Q: One lysine catches the eye on this target: it sits on a surface strand, and the starting nanobody meets it with two acidic side chains. The target is an endonuclease from a bacterium of the candidate phyla, and the sequence here may be only one domain of it.
Target sequence: MYYVYILRSGSNNKYYIGYTSDLNQRIKSHNSGRNKSTKVGIPWKVVHNEQFEDKKSAWLREKQIKDYKGGEAFKKLINGGVA
Starting nanobody: EVQLLESGGGLVQAGDSLRLSCAASGRTSSINIMGWFRQAPGKEREFVAAILSGGGITYYADSVKGRFTISRDNAKNTVYLQMNSLKPEDTAIYYCAAAREYDPGNVDKPSEYNYWGQGTQVTVSS

In silico complex, binder last:
């Protein structure tokens, strides 16, 4: 199983989008300061996740969400994305 | 606004099963995790189980692993707690809880949850 996730920073309110096969361990890694791109935004909380059976589907979805560039489609996801 | 309504509590014998339900209403599309806590007389509120809104990932307290199963029906916005092999130590008020955002490392902490139900009593007699 693979997961596409969106994090919100508790310190600067920025968002981070990623995918992983182990959501719990990946978020722990972000919040422990081991990832340079997310270190300044600790603590991070999950505000959205989607589950996929295979890596390619998750990767494509992550890319699609990044391509929203914080626009209307992105706002829909983080405000209740199953509408 | 999110409202949580528990049901399914009651009095049972040791070894019996019960299924609790928690129906969510209101602005439920913003909920990313739901779970169950319980509070026994004279004890602090403790974590039981939680499930992500997307499904697939569940969390359990060690004391209930193998006996309790949390599940979700997204069409009904309802979370269930199937409690098997009940013991007198499981006697408590069970509370449904939900949050808009979460840290997986803190799902066992009541402070992580924004919304709470009124609780349902489960009593397990020996």
């Amino acid at each position: 199983m693979y997961y596409v996730y969106i994090l919100r920073s508790g310190s600067n309110n920025k968002y981070y989008i990623g995918y992983t096969s182990d959501l719990n361990q990946r978020i722990k890694s972000h919040n422990s300061g081991r990832n340079k791109s997310t270190k300044v935004g600790i603590p991070w909380k999950v505000v959205h996740n989607e589950q996929f059976e295979d890596k390619k589907s998750a990767w494509l979805r992550e890319k699609q969400i990044k391509d929203y560039k914080g626009g209307e489609a992105f706002k829909k996801l983080i405000n209740g994305g199953v509408a | 606004e999110v409202q949580l309504l528990e049901s399914g509590g009651g009095l049972v014998q040791a070894g019996d099963s019960l299924r609790l339900s928690c129906a969510a209403s209101g602005r439920t599309s913003s909920i990313n995790i739901m779970g169950w806590f319980r509070q026994a007389p004279g004890k602090e509120r403790e974590f039981v189980a939680a499930i992500l809104s997307g499904g697939g990932i569940t969390y359990y307290a060690d004391s209930v692993k193998g006996r309790f199963t949390i599940s979700r029906d997204n069409a009904k916005n309802t979370v269930y707690l199937q409690m098997n092999s009940l013991k007198p130590e499981d006697t408590a008020i069970y509370y449904c809880a939900a949050a808009r955002e979460y840290d997986p490392g803190n799902v066992d902490k009541p402070s992580e949850y924004n919304y709470w139900g009124q609780g349902t009593q489960v009593t397990v007699s020996s």
What does the starting interface look like around that lysine?

A: Residues are numbered straight along each chain. The lysine is the target's Lys45. In the starting design, the binder's Glu101 and Glu112, both in CDR3, form salt bridges with target residues: Glu112 with Lys45, and Glu101 with Arg8, while also resting against Lys45. Next to them, the binder's Tyr102 lies on the target's Val46 and pairs with it backbone to backbone. Asp103 and Pro104 reach a target helix carrying Asn24, Ile27 and Asn31. CDR2 covers Tyr3, Leu23 and Asn24 of the target, and CDR1 reaches Val47, Asn79 and Gly80. Structures and binding effects alike come from a prediction model; none was measured in a laboratory.

Q: Start with the acid beside the lysine. Does E101R cost us anything in binding to the target?

A: Yes, a great deal of predicted binding is lost, so Glu101 stays. In the starting design it bridges to the target's Arg8 and lies against Lys45. With arginine there, the model no longer settles on a trustworthy complex, so there are no new contacts to read. A likely reason is charge: the edit sets a positive side chain before two positive target residues.

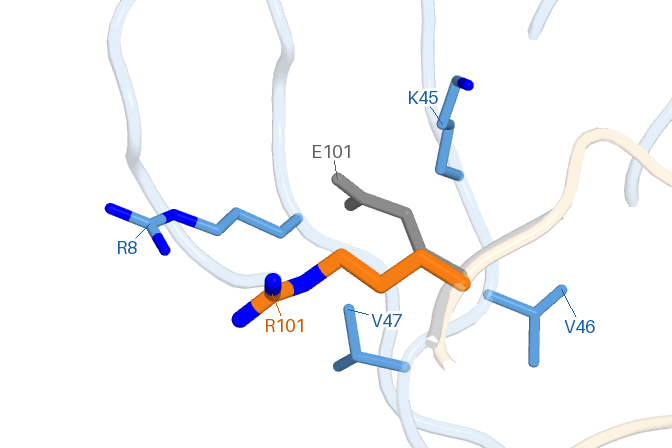
E101R on the binder, old side chain in gray and new one in orange, with target residues Arg8, Lys45, Val46 and Val47 in blue. Dashes in these pictures mark polar contacts in a single prediction; a bond that most other predictions lack is treated as absent in the text.

Q: Compared with the working design, does E101Y improve binding?

A: No, predicted binding declines, though less drastically than with arginine. The working design is unchanged. Tyr101 still rests against the target's Lys45 and adds Val47, but the salt bridge to Arg8 is gone. The ring probably supplies contact without replacing the negative charge.

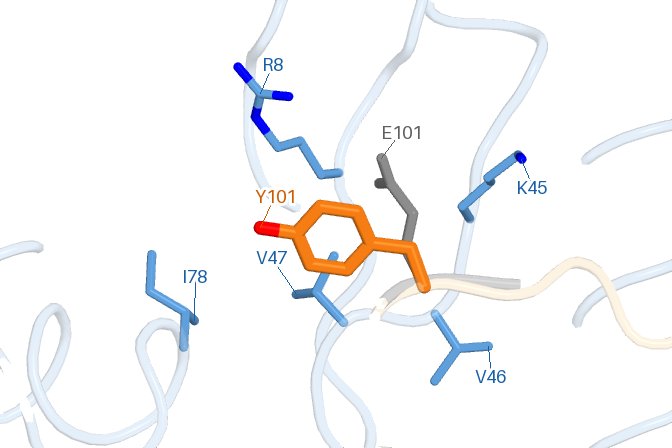
E101Y on the binder, near target residues Arg8, Lys45, Val46 and Val47.

Q: I'm planning to introduce Y102I. What happens to binding?

A: It decreases, by the model's estimate, and Tyr102 is retained. This CDR3 residue sits over the target's Val46, touching it with its ring and pairing with it through the backbone. Ile102 keeps the backbone hydrogen bond but loses the side-chain packing. Elsewhere, the binder's Leu52 gains contact with the target's Asn49. The smaller, non-aromatic side chain probably covers Val46 less well.

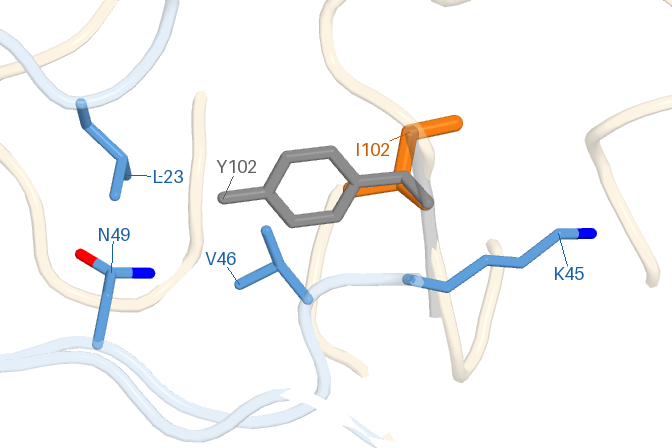
Y102I on the binder, near target residues Leu23, Lys45, Val46 and Asn49.

Q: D103Y: keep or toss, binding-wise?

A: Toss; predicted binding worsens, and the working design keeps Asp103. That aspartate hydrogen-bonds to Asn31 on the target's helix. Tyr103 instead lies against Pro43, Trp44 and Lys45. Meanwhile the binder's Pro104 loses its contact with Asn24, and Glu112 loses its salt bridge with Lys45. The larger ring may be disturbing its neighbors, so that new packing comes at the expense of older contacts.

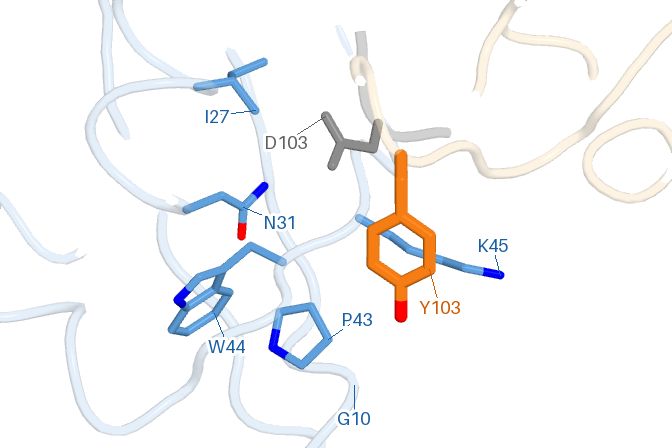
D103Y on the binder, near target residues Ile27, Asn31, Pro43, Trp44 and Lys45.

Q: Predict the consequence of Y102D for target engagement.

A: Probably much weaker engagement, so Tyr102 remains. The tyrosine's ring covers Val46 of the target, and its backbone pairs with the same residue. For the aspartate version the model offers no complex worth trusting, so the fate of those contacts is unknown. A small, charged side chain is a poor chemical match for an apolar valine, which may be the trouble.

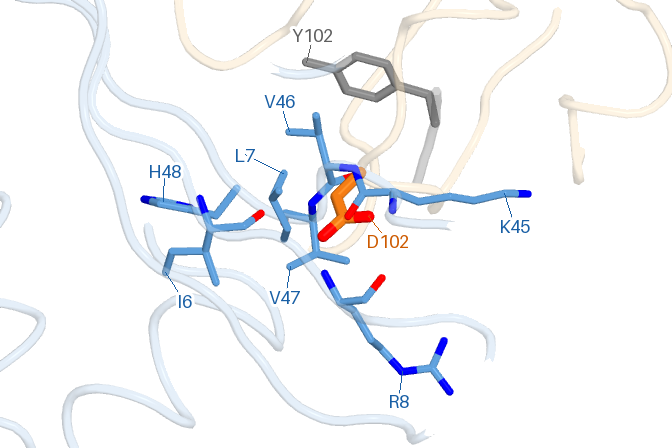
Y102D on the binder, laid onto the earlier design's pose, near target residues Arg8, Lys45, Val46 and Val47.

Q: Over in CDR2, does L52R cost us anything in binding to the target?

A: Yes, the predicted loss is large, and Leu52 is kept. The leucine makes only light contact with the target's Leu23 and Asn49, so its contacts alone would not suggest such a drop. The arginine version yields no reliable complex. One plausible reason is that a long, charged side chain fits badly beside the apolar Leu23.

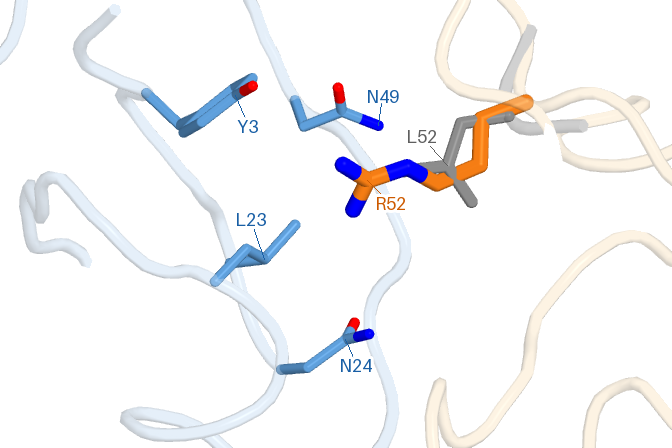
L52R on the binder, near target residues Tyr3, Leu23, Asn24 and Asn49.

Q: Compared with the working design, does P104S improve binding?

A: No, predicted binding falls sharply, and Pro104 stays. In the working design this CDR3 proline rests on Asn24 and Ile27, both on the target's helix. The serine version gives no dependable complex to compare. Serine is smaller and more polar, so it probably offers Ile27 a weaker apolar surface.

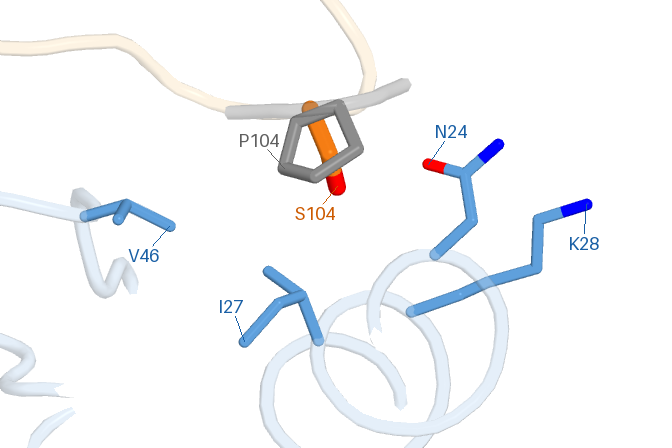
P104S on the binder, near target residues Asn24, Ile27, Lys28 and Val46.

Q: I'm planning to introduce Y102F. What happens to binding?

A: It increases in the prediction, and this edit is carried forward: the working design now has Phe102. The listed contacts barely explain the gain, since both tyrosine and phenylalanine pair with the target's Val46 through the backbone and lie against it with the ring. The only chemical difference is the lost hydroxyl. It had no recorded partner on the target, so a less polar ring may simply suit the valine better.

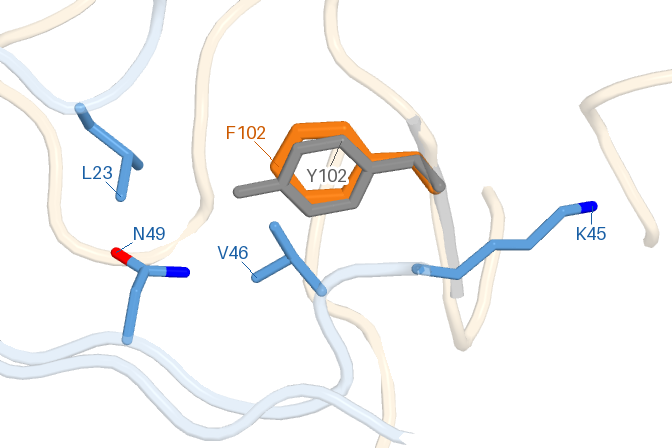
Y102F on the binder, near target residues Leu23, Lys45, Val46 and Asn49.

Q: F102W: keep or toss, binding-wise?

A: Toss; predicted binding worsens by a wide margin, and Phe102 stays. Yet Trp102 keeps both the backbone hydrogen bond and the packing with the target's Val46, and even adds contact with Leu23. The contacts therefore don't account for the drop. Tryptophan's extra bulk might strain the fit, but that is only a guess.

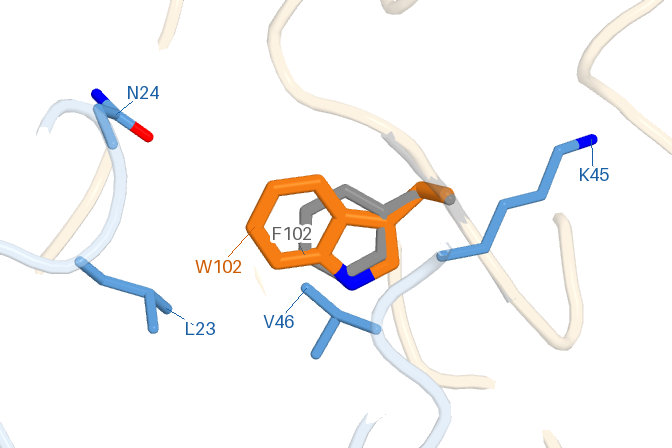
F102W on the binder, near target residues Leu23, Asn24, Lys45 and Val46.

Q: Predict the consequence of D103A for target engagement.

A: Probably much weaker engagement, so Asp103 is retained. In the current model, this aspartate only grazes the target's Ile27, Asn31, Trp44 and Lys45; the hydrogen bond to Asn31 seen at the start is no longer listed. Ala103 grazes just Trp44 and Lys45. Other binder residues gain contacts: Asn32 with Val47, Gly54 with Asn49, and Pro104 with Val46. The contact list doesn't explain so large a loss, though removing a negative charge near Lys45 may contribute.

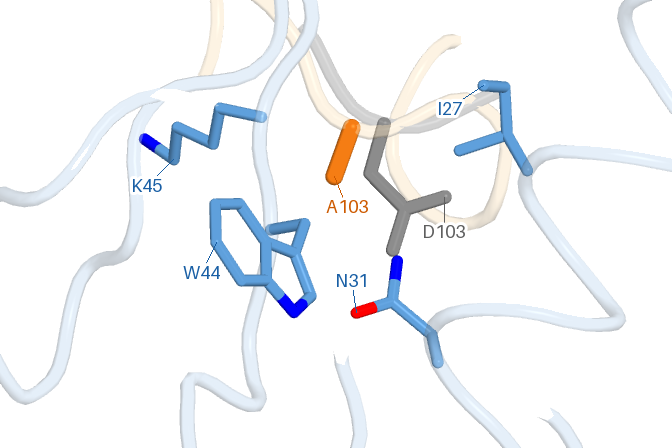
D103A on the binder, near target residues Ile27, Asn31, Trp44 and Lys45.

Q: Does Y59E cost us anything in binding to the target?

A: Yes, much of the predicted binding goes, and Tyr59 stays. This CDR2 tyrosine both hydrogen-bonds to the target's Asn24 and lies against it. Glu59 keeps the hydrogen bond but not the packing, while the binder's Pro104 picks up contact with Val46. The lost aromatic surface is the likeliest reason, as the polar link survives.

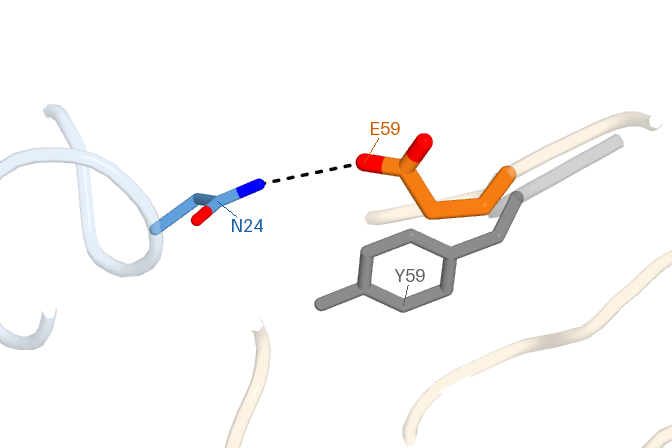
Y59E on the binder, near target residue Asn24.

Q: Compared with the working design, does D103E improve binding?

A: No, predicted binding drops heavily, and Asp103 remains. The charge is the same, but the side chain is longer. Glu103 lightly touches the target's Asn31, Pro43 and Trp44, no longer reaching Ile27 or Lys45. The binder's Asn32 and Pro104 gain packing on Val47 and Val46. These shifts don't explain the size of the loss; the extra length may not fit here.

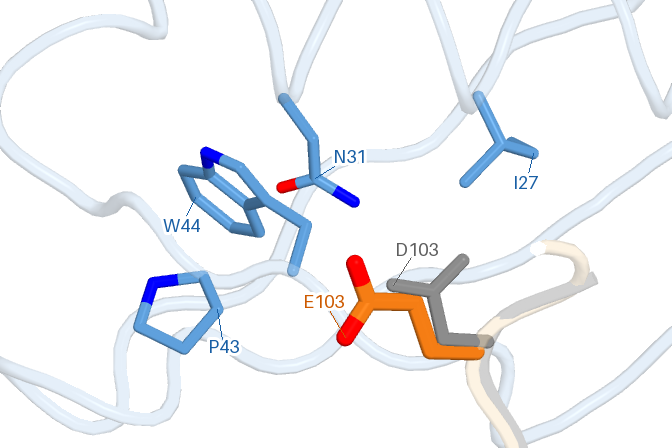
D103E on the binder, near target residues Ile27, Asn31, Pro43 and Trp44.

Q: I'm planning to introduce G56S. What happens to binding?

A: Predicted binding increases, and the working design now carries Ser56 alongside Phe102. Gly56, in CDR2, has only slight contact with the target's Tyr3 and Gln51. Ser56 hydrogen-bonds to Gln51 through both its backbone and its side chain, and the binder's Gly54 gains a backbone-to-backbone hydrogen bond with the same residue. The small polar side chain probably helps by giving Gln51 a partner that glycine lacks.

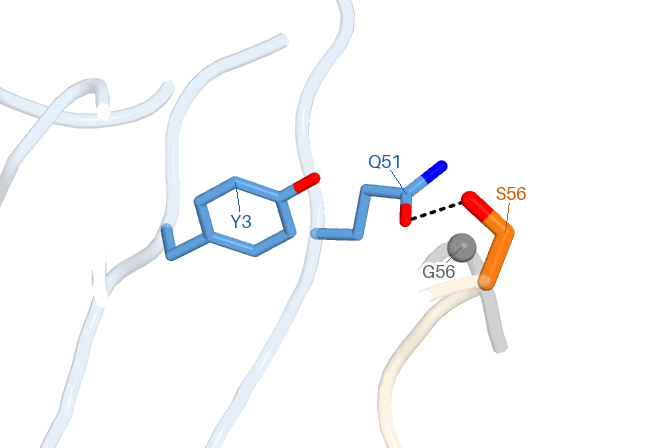
G56S on the binder, near target residues Tyr3 and Gln51.

Q: E101I: keep or toss, binding-wise?

A: Toss; the model predicts much worse binding, and Glu101 stays. In the current design that glutamate lies against the target's Lys45 and Val47, with no salt bridge to Arg8 now listed. The isoleucine version produces no complex the model stands behind. Isoleucine could suit Val47, but it gives up the negative charge beside Lys45, which may matter more.

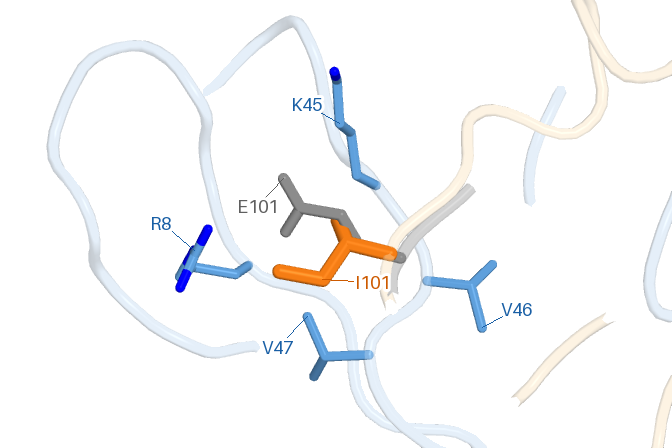
E101I on the binder, near target residues Arg8, Lys45, Val46 and Val47.

Q: Predict the consequence of F102P for target engagement.

A: Probably far weaker engagement, so Phe102 is kept. It holds the target's Val46 with its ring and its backbone. The proline version leaves the model without a credible complex, so neither contact can be checked. Proline has no aromatic ring, and its rigid backbone lacks the usual N–H, so both kinds of contact are plausibly at risk.

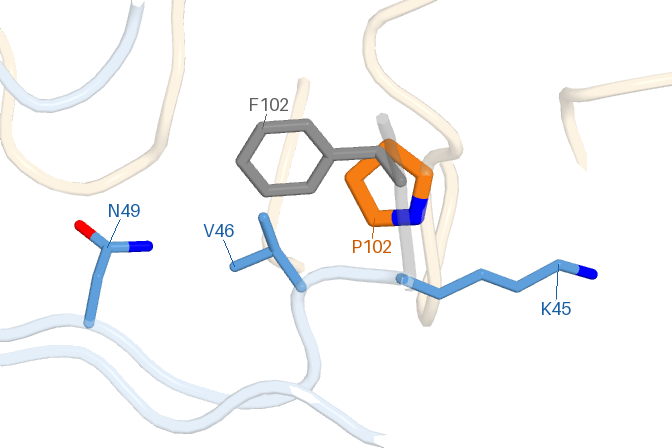
F102P on the binder, near target residues Lys45, Val46 and Asn49.

Q: In CDR1, does S30T cost us anything in binding to the target?

A: No real cost; predicted binding holds about level. With no gain to justify it, the edit is not carried forward. Ser30 and Thr30 alike make only faint contact with the target's Asn79 and Gly80. The binder's Glu101 loses its contact with Val47, apparently without much consequence. Threonine is a modest, still polar change at a lightly used position.

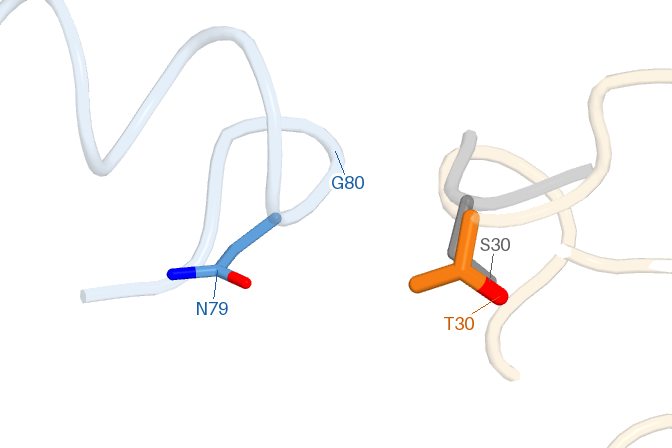
S30T on the binder, near target residues Asn79 and Gly80.

Q: Compared with the working design, does S30N improve binding?

A: No, predicted binding is on a par, and Ser30 stays. Asn30 does settle more firmly against the target's Asn79, where serine has only faint contact. That added contact brings no clear gain, perhaps because it is a small polar touch.

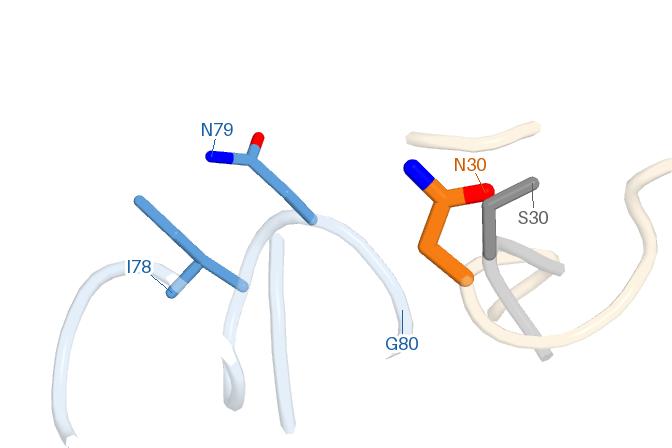
S30N on the binder, near target residues Ile78, Asn79 and Gly80.

Q: I'm planning to introduce F102R. What happens to binding?

A: It decreases strongly, according to the prediction, and Phe102 remains. The phenylalanine's packing and backbone pairing with the target's Val46 have no readable counterpart, because the arginine version gives no convincing complex. Arginine puts a positive charge where an apolar ring met a valine, with Lys45 next door, and that is probably unfavorable.

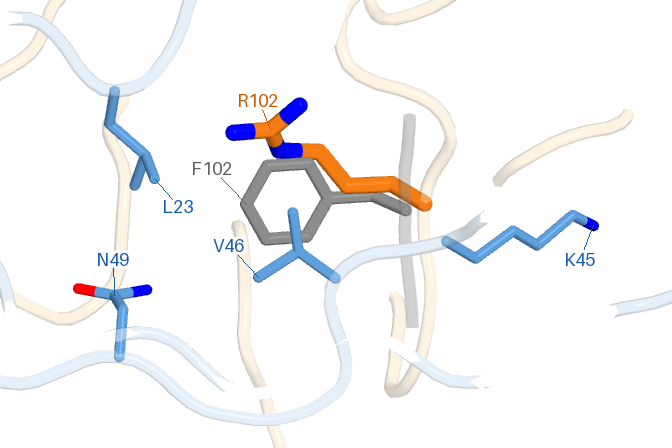
F102R on the binder, near target residues Leu23, Lys45, Val46 and Asn49.

Q: I57W: keep or toss, binding-wise?

A: Toss; predicted binding worsens, and Ile57 stays. This CDR2 isoleucine lies against the target's Tyr3 and Leu23; Trp57 keeps only Tyr3. The binder's Leu52 gains contact with Tyr3 and Asn49, and Asn32 hydrogen-bonds to Asn49. Against that, Gly54 loses its backbone link to Gln51, and Tyr59 loses both its contacts with Asn24. The bulky tryptophan may be pushing CDR2 out of a good arrangement.

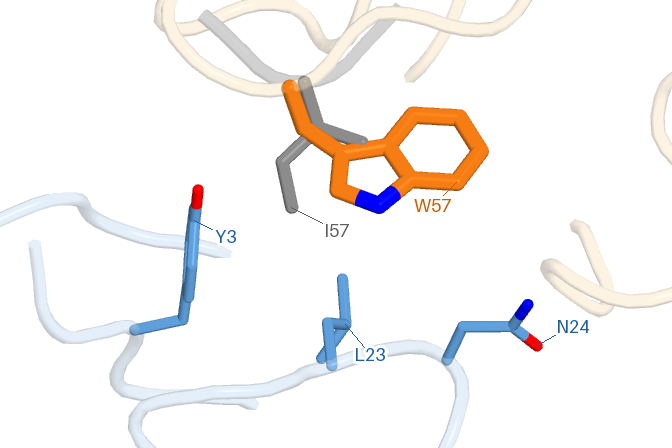
I57W on the binder, near target residues Tyr3, Leu23 and Asn24.

Q: Which design stands at the end?

A: The one carrying Y102F + G56S. It is predicted to bind far better than the starting nanobody, though the model is only moderately confident in its interface.
Final design: EVQLLESGGGLVQAGDSLRLSCAASGRTSSINIMGWFRQAPGKEREFVAAILSGGSITYYADSVKGRFTISRDNAKNTVYLQMNSLKPEDTAIYYCAAAREFDPGNVDKPSEYNYWGQGTQVTVSS

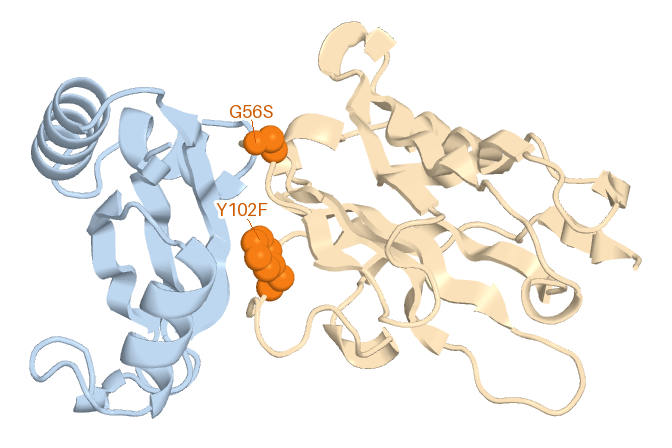
The whole final complex, with the target in pale blue, the binder in pale orange, and the side chains that differ from the start as orange spheres.

Q: So what does this target want from a binder?

A: The predictions favor an apolar aromatic ring over the target's Val46, with backbone pairing beneath it. At binder position 102, phenylalanine does best and tyrosine next; isoleucine is worse, and tryptophan, proline, aspartate and arginine are much worse. Size and polarity both seem to matter, though tryptophan's failure isn't explained by its contacts.

Near the target's Lys45, they favor acid. Glutamate at 101 outranks tyrosine, isoleucine and arginine, even though its salt bridge to Arg8 is absent from the final model. Glu112 still bridges to Lys45, but no edit tests it. Position 103 favors aspartate over alanine, glutamate and tyrosine, for reasons the contacts leave partly open.

Against the target's helix, Pro104 and Tyr59 are worth keeping: the one replacement tried at each, serine and glutamate, is much worse. Ile57 suits Tyr3 and Leu23 better than a bulky tryptophan does, and Leu52 should not become arginine. For Gln51, a small polar serine at 56 is favored over glycine. Position 30 tolerates serine, threonine or asparagine about equally, so it offers little leverage.

What to avoid, then, is positive charge facing Lys45 and Arg8, charged side chains over Val46, and extra bulk where the fit is already close. A longer contact list is no guarantee either: several edits gain contacts and are still predicted to bind worse.